# Reading a minibinder interface, one mutation at a time

The target is a Streptomyces (S)-ureidoglycine aminohydrolase cupin domain-containing protein, possibly a single domain of it.

Target sequence: MGQVHFLVQKEGGLMGGLWRTDPQIGAEIPYNVTGSDTFHVLQGEAELETPDGQKIDLIAGGIYSFPDGFSATWRTRSPFVKFFVIA

Starting binder sequence: SPVDKKSLRAIYKFLKKEFGEDFAENFADAAIEEFGLDDDFDFEEEDEDGEEEKYFAKVMKKVLKKQ

Predicted starting complex, target first:
């Protein structure tokens, strides 16, 4: 699914770090958010597809935030790195 | 594809302001290793408009306040 490097951790369960993946490792995976997931794409491209068929492009330079209970299919299109914060 | 250097700088500056220099340097060290950057890569370099840094900080402050 990918490699994670945790870089920030605070009381109350807030965590942040770098996540790296590519199409060979995690081309298509379930994406289910508990709490929140906010991230800044550092490299590459991916997409999210919701159960009702909406698609969200995730591109380098982009900043995205998804709330508790958000559910989608994550499809990685290229080598991909993001900085993320989950809470 | 090449790493987005504006994003690296925006994240570094946010971490330094909100969590202090030690956290920002931990990110910088990890980014240098991850992307093969020069050890002297300038994370403090100003981008021309600073809008990405400001927007990222606004988003992250909301996330942090919900905790």

All structures and binding effects described here are computed estimates, and only experiments could confirm them.

## 1. Ser7 to Ile

What happens when the binder's Ser7, a small polar residue in helix 1, becomes a branched, hydrophobic Ile? The template, meaning the best design so far, is the starting binder, which has no reliably predicted position on the target and so no contacts to read.

The modelled interface deteriorates, and Ser7 stays. The variant cannot be placed reliably either, which leaves the cause open.

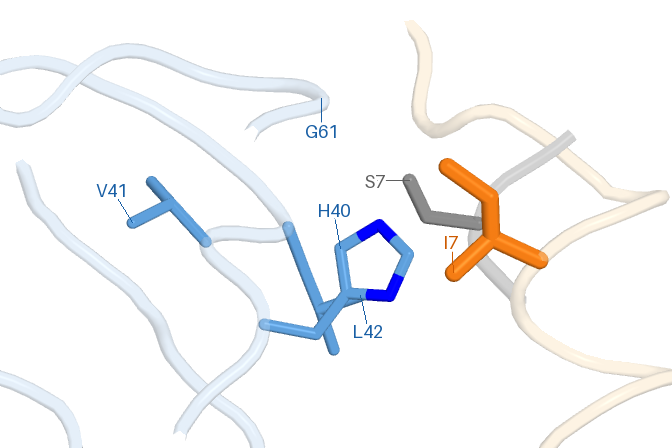
Ser7 to Ile, with the old side chain in gray, the new one in orange, and target His40, Val41, Leu42 and Gly61 in blue. In every panel, a dashed line is a polar contact in that particular model; some don't hold up in repeat predictions, and the text doesn't count them.

## 2. Ser1 to Gly

Does it matter if Ser1, in the loop that begins the binder, is mutated to Gly?

The modelled interface is essentially unchanged, so the template keeps Ser1. Glycine removes the side chain and frees the backbone, but the binder's placement remains uncertain.

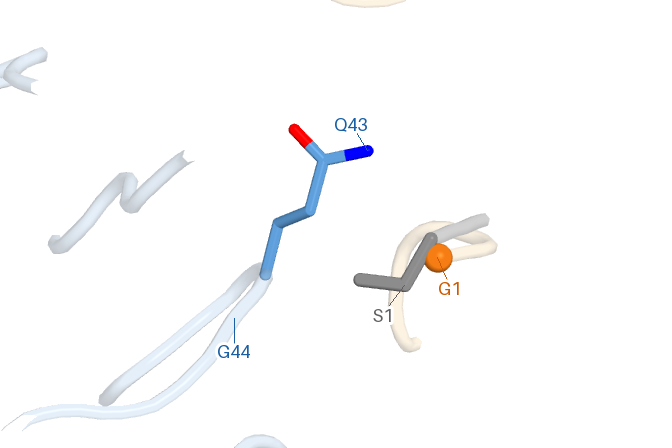
Ser1 to Gly, shown with target Gln43 and Gly44.

## 3. Ser7 to Ala

How does helix 1 respond to Ser7 to Ala, which removes the hydroxyl while keeping the side chain small?

The modelled interface holds about level, and the mutation is set aside. There is still no dependable pose, though the contrast with Ile hints that size matters here.

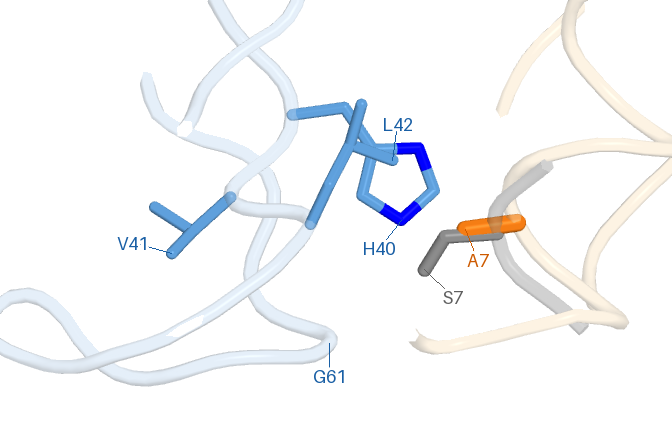
Ser7 to Ala, shown with target His40, Val41, Leu42 and Gly61.

## 4. Glu34 to Lys

What does reversing a charge in helix 2 do, by mutating Glu34 to Lys?

With Lys, the modelled interface deteriorates, so Glu34 remains. A negative charge may suit this position better, but neither design is placed well enough to identify a partner on the target.

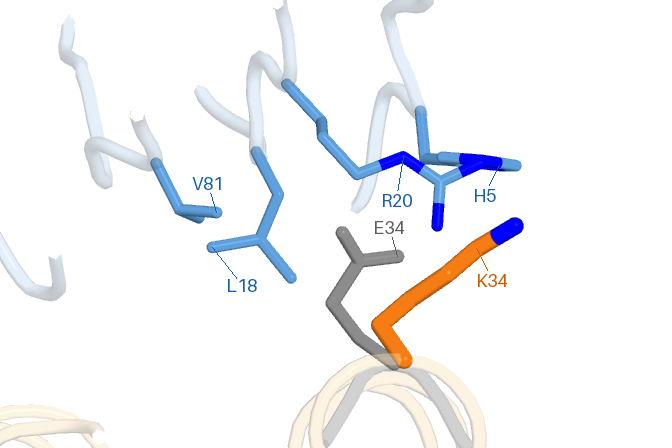
Glu34 to Lys, shown with target His5, Leu18, Arg20 and Val81.

## 5. Ser1 to Met

What if the opening loop carries a long, flexible, nonpolar side chain, through Ser1 to Met?

Little changes in the modelled interface, and the template stands. While the pose is unresolved, position 1 appears indifferent both to losing its side chain and to gaining a larger one.

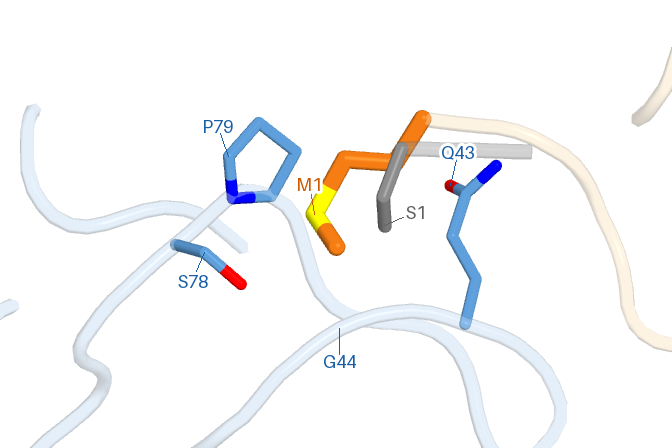
Ser1 to Met, shown with target Gln43, Gly44, Ser78 and Pro79.

## 6. Leu64 to Tyr

How does the design fare with Leu64 to Tyr, which puts an aromatic ring and a hydroxyl in helix 3?

The modelled interface stays much as it was, and Leu64 is retained. This variant also lacks a trustworthy pose, so it says little about what the position touches.

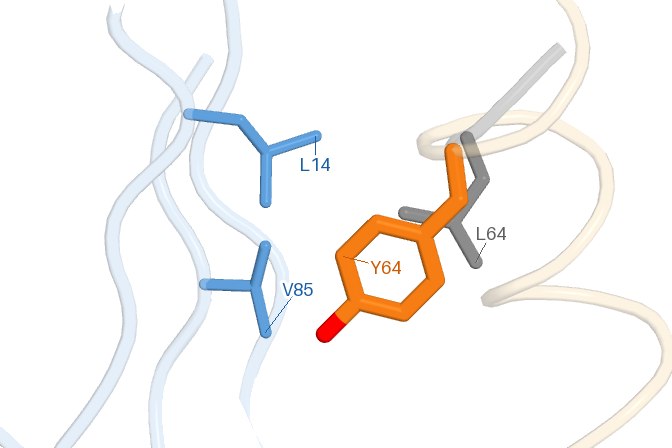
Leu64 to Tyr, shown with target Leu14 and Val85.

## 7. Ile11 to Glu

What follows from Ile11 to Glu, which replaces a hydrophobic side chain in helix 1 with an acidic one?

The modelled interface deteriorates, and the mutation is dropped. No reliable contacts explain this, although a carboxylate would be costly if the position has to be shielded from water.

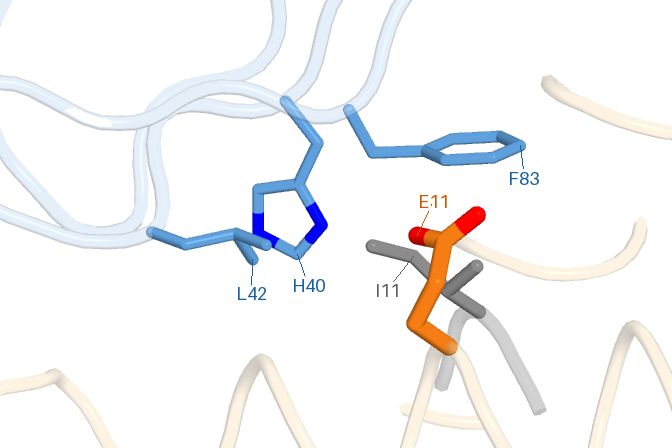
Ile11 to Glu, shown with target His40, Leu42 and Phe83.

## 8. Phe27 to Tyr

Does adding a hydroxyl to a ring in helix 2, by mutating Phe27 to Tyr, make a difference?

It makes no appreciable difference to the modelled interface, and Phe27 stays. With the binder still not settled on the target, this is weak evidence that a formed interface would accept the hydroxyl.

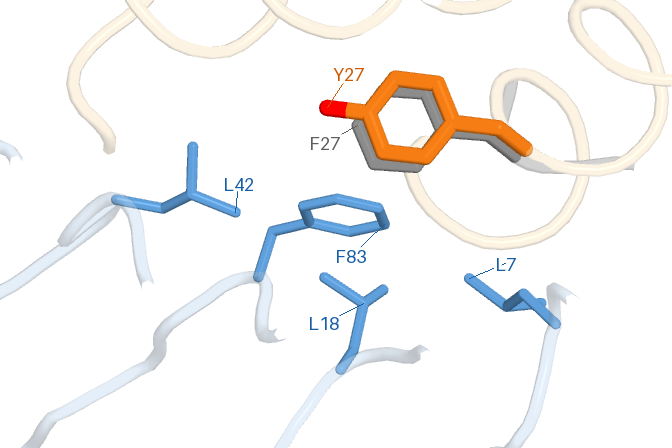
Phe27 to Tyr, shown with target Leu7, Leu18, Leu42 and Phe83.

## 9. Phe27 to Val

What about Phe27 to Val, which keeps the same position hydrophobic but makes it much smaller?

Here the modelled interface deteriorates, leaving the template as it is. The pose is again uncertain, so valine's short reach and its modest tendency to form helices are only possible explanations.

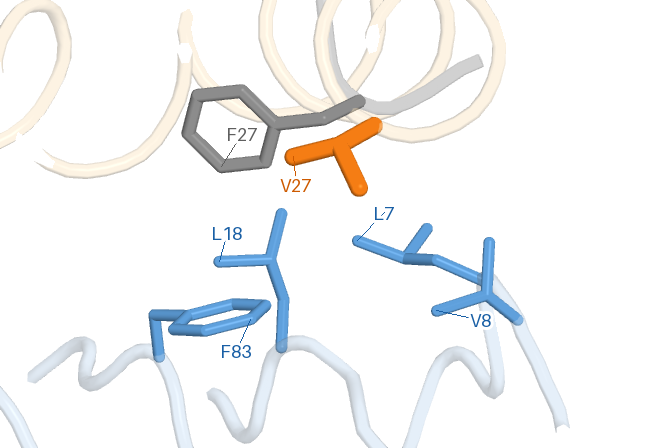
Phe27 to Val, shown with target Leu7, Val8, Leu18 and Phe83.

## 10. Ile11 to Val

What comes of Ile11 to Val, which shortens this helix 1 side chain by one carbon while keeping it branched and nonpolar?

The modelled interface improves, and the variant becomes the template. The binder now takes up a well-defined position, with Val11 resting against the rings of target His40 and Phe83. Since Glu does worse than Ile and Val does better, this spot probably suits a compact hydrophobic group.

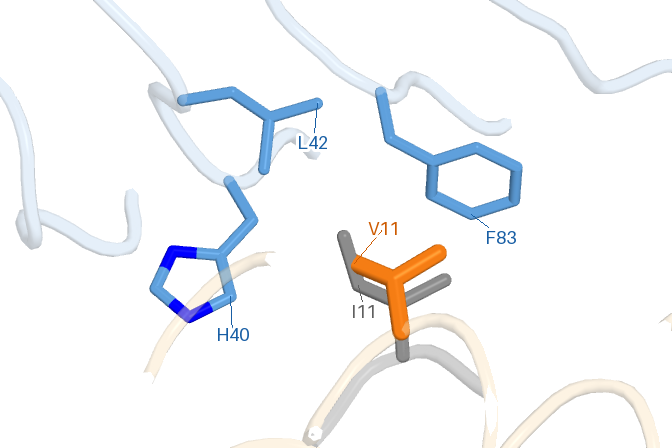
Ile11 to Val, shown with target His40, Leu42 and Phe83.

## 11. Ser7 to Ile, alongside Val11

How does Ser7 to Ile behave in the template that carries Val11? Ser7 sits one helical turn from that residue, lying against target His40 and forming a hydrogen bond with it.

The modelled interface deteriorates sharply, and Ser7 is kept. The variant loses its well-defined pose altogether. An Ile side chain cannot make the hydrogen bond and may crowd His40. Crowding would fit the earlier variants, in which Ile is harmful and Ala is neutral.

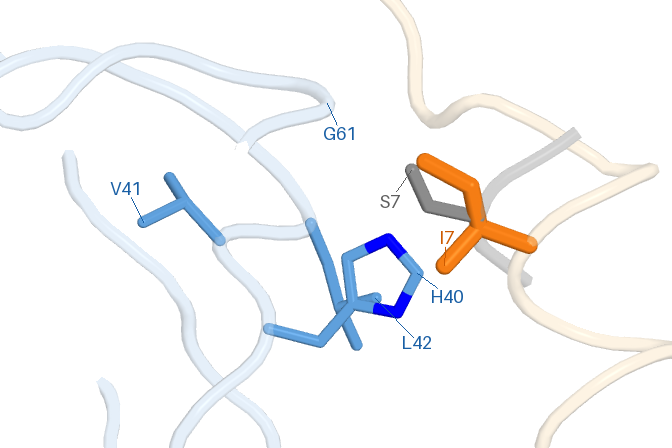
Ser7 to Ile in the Val11 template, shown with target His40, Val41, Leu42 and Gly61.

## 12. Tyr55 to Ala

Tyr55, in the binder's helix 3, leans on target Ile63. What happens when Tyr55 to Ala cuts it back to a methyl group?

The modelled interface improves greatly, and Ala55 joins Val11 in the template. The new residue only grazes Ile63, so its own contacts do not explain the gain. Removing the ring may let helix 3 settle more comfortably on the target, and alanine's strong preference for helices could also help.

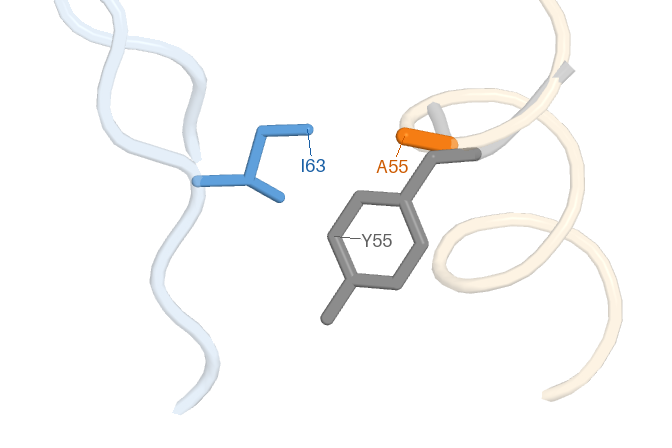
Tyr55 to Ala, shown with target Ile63.

## 13. Phe23 to Met

In helix 2, the binder's Phe23 touches target Val8. What is the effect of Phe23 to Met, which trades a rigid ring for a flexible chain?

This mutation improves the modelled interface and is carried forward with Val11 and Ala55. Met23 keeps the contact with Val8 and also reaches target Leu7. Its flexibility probably lets it follow this hydrophobic stretch of strand more closely than a flat ring can.

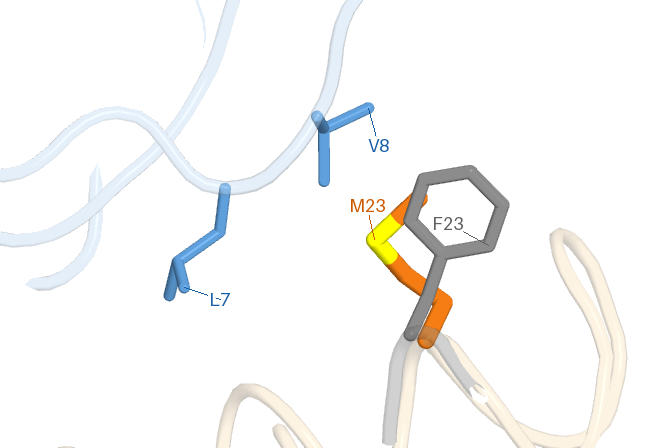
Phe23 to Met, shown with target Leu7 and Val8.

## 14. Phe27 to Trp

The binder's Phe27 now lies among target Leu7, Leu18, Leu42 and Phe83. How does this hydrophobic cluster respond to the larger ring brought by Phe27 to Trp?

The modelled interface deteriorates markedly, and the template keeps Phe27. Trp still meets Leu18, Leu42 and Phe83, but touches target Phe6 in place of Leu7. Binder Met23 and Ala30 also pick up Phe6. Meanwhile, binder Val11, Met23 and Glu34 lose their packing against target His40, Leu7 and Val81, respectively. The indole seems too large to fit without disturbing contacts on both helix 1 and helix 2.

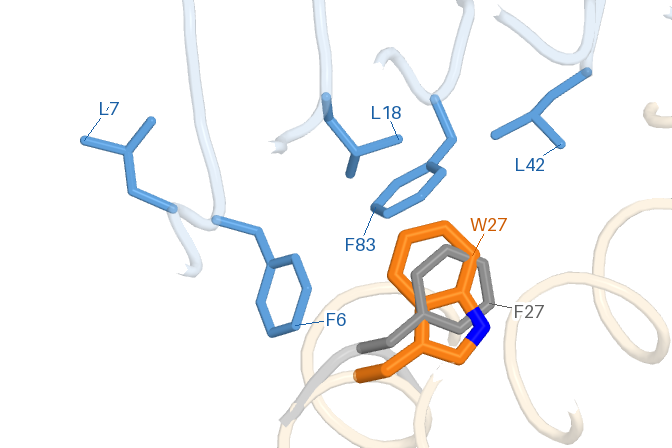
Phe27 to Trp, shown with target Phe6, Leu7, Leu18, Leu42 and Phe83.

## 15. Phe27 to Leu

What if the same ring, with its contacts to target Leu7, Leu18, Leu42 and Phe83, is replaced through Phe27 to Leu?

The modelled interface comes out about even, so Phe27 remains. Leu touches target Phe6 and Leu18, and binder Met23 loses target Leu7. In helix 1, Phe14 gains contact with target Phe83, Leu15 reaches target Phe6, and Glu18 forms a salt bridge with target Lys10. These gains may offset the losses, suggesting that the position can do without an aromatic ring.

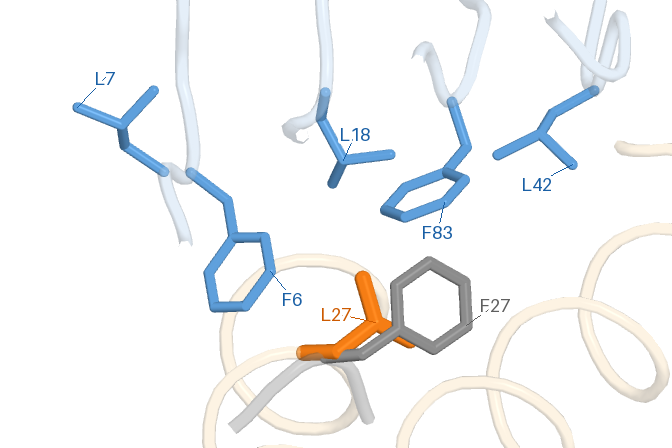
Phe27 to Leu, shown with target Phe6, Leu7, Leu18, Leu42 and Phe83.

## 16. Glu34 to Arg

Glu34, in the binder's helix 2, forms a salt bridge with target Arg20 and rests against Val81. What does Glu34 to Arg do?

The modelled interface deteriorates severely, and Glu34 is retained. Arg34 lies against Arg20, bringing two positive charges together where there was an attractive pair. Repulsion and the lost salt bridge are the likely causes, and could account for the earlier Lys result too.

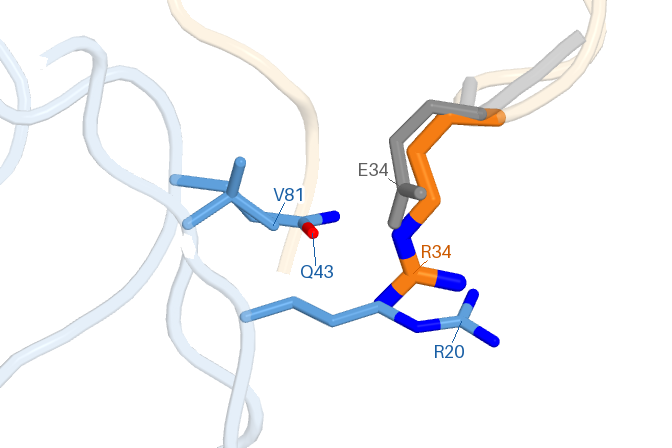
Glu34 to Arg, shown with target Arg20, Gln43 and Val81.

## 17. Phe35 to Tyr

Next along helix 2, Phe35 contacts target Leu42, Gln43 and Val81. What happens when Phe35 to Tyr adds a hydroxyl at the tip of its ring?

The modelled interface deteriorates steeply, and Phe35 stays. Tyr keeps Val81 but leaves Leu42 and Gln43 for target Leu18 and Arg20, forming hydrogen bonds to the backbone of target Gln3 and Leu18. Binder Glu34 shifts its packing from target Val81 to His5, and binder Val3 loses target Leu42. The hydroxyl's need for a partner may draw the binder into a poorer arrangement, at a cost the new hydrogen bonds do not repay.

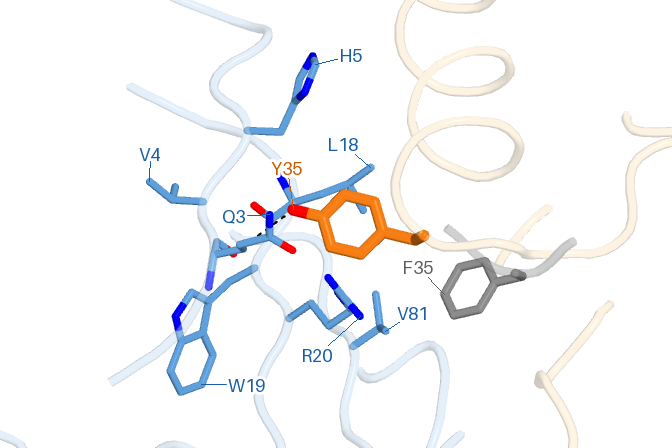
Phe35 to Tyr, with the old binder laid onto the new pose and target residues including Gln3, His5, Leu18, Arg20 and Val81.

## The resulting design and what the target favors

The best design overall carries Ile11 to Val, Phe23 to Met and Tyr55 to Ala. Its modelled interface is greatly improved over the start and is predicted with confidence.

Final binder sequence: SPVDKKSLRAVYKFLKKEFGEDMAENFADAAIEEFGLDDDFDFEEEDEDGEEEKAFAKVMKKVLKKQ

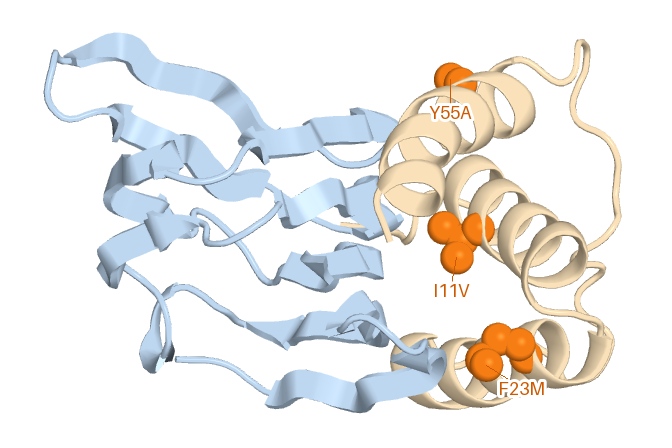
The whole final complex, with the target in pale blue, the binder in pale orange and the side chains that differ from the start as orange spheres.

The predictions favor a binder that covers the target's largely hydrophobic strands with nonpolar side chains of suitable size. In helix 1, that means a compact Val11 against target His40 and Phe83, with a small residue such as Ser7 beside His40. In helix 2, it means a flexible Met23 on target Leu7 and Val8, Phe or Leu at position 27 near target Leu18, and Phe35 against target Leu42, Gln43 and Val81. Next to these, an acidic Glu34 pairs with target Arg20.

In helix 3, the predictions prefer Ala to Tyr at position 55, while binder Phe56, Val59, Met60 and Val63 together cover target Thr38, His40, Ile63, Phe83 and Val85. Binder Glu52 forms a hydrogen bond with target His40, and hydrogen bonds involving backbone link binder Ser1 and Asp4 to target Gln43 and Leu42. These packing contacts and hydrogen bonds come from the final model, and their individual importance is not established.

The predictions disfavor bulk at positions 7 and 55, an acidic residue at 11, a side chain as short as Val or as large as Trp at 27, a positive charge at 34 and a ring hydroxyl at 35. On this target, they tend to reward a side chain that fits its site while leaving the other contacts in place.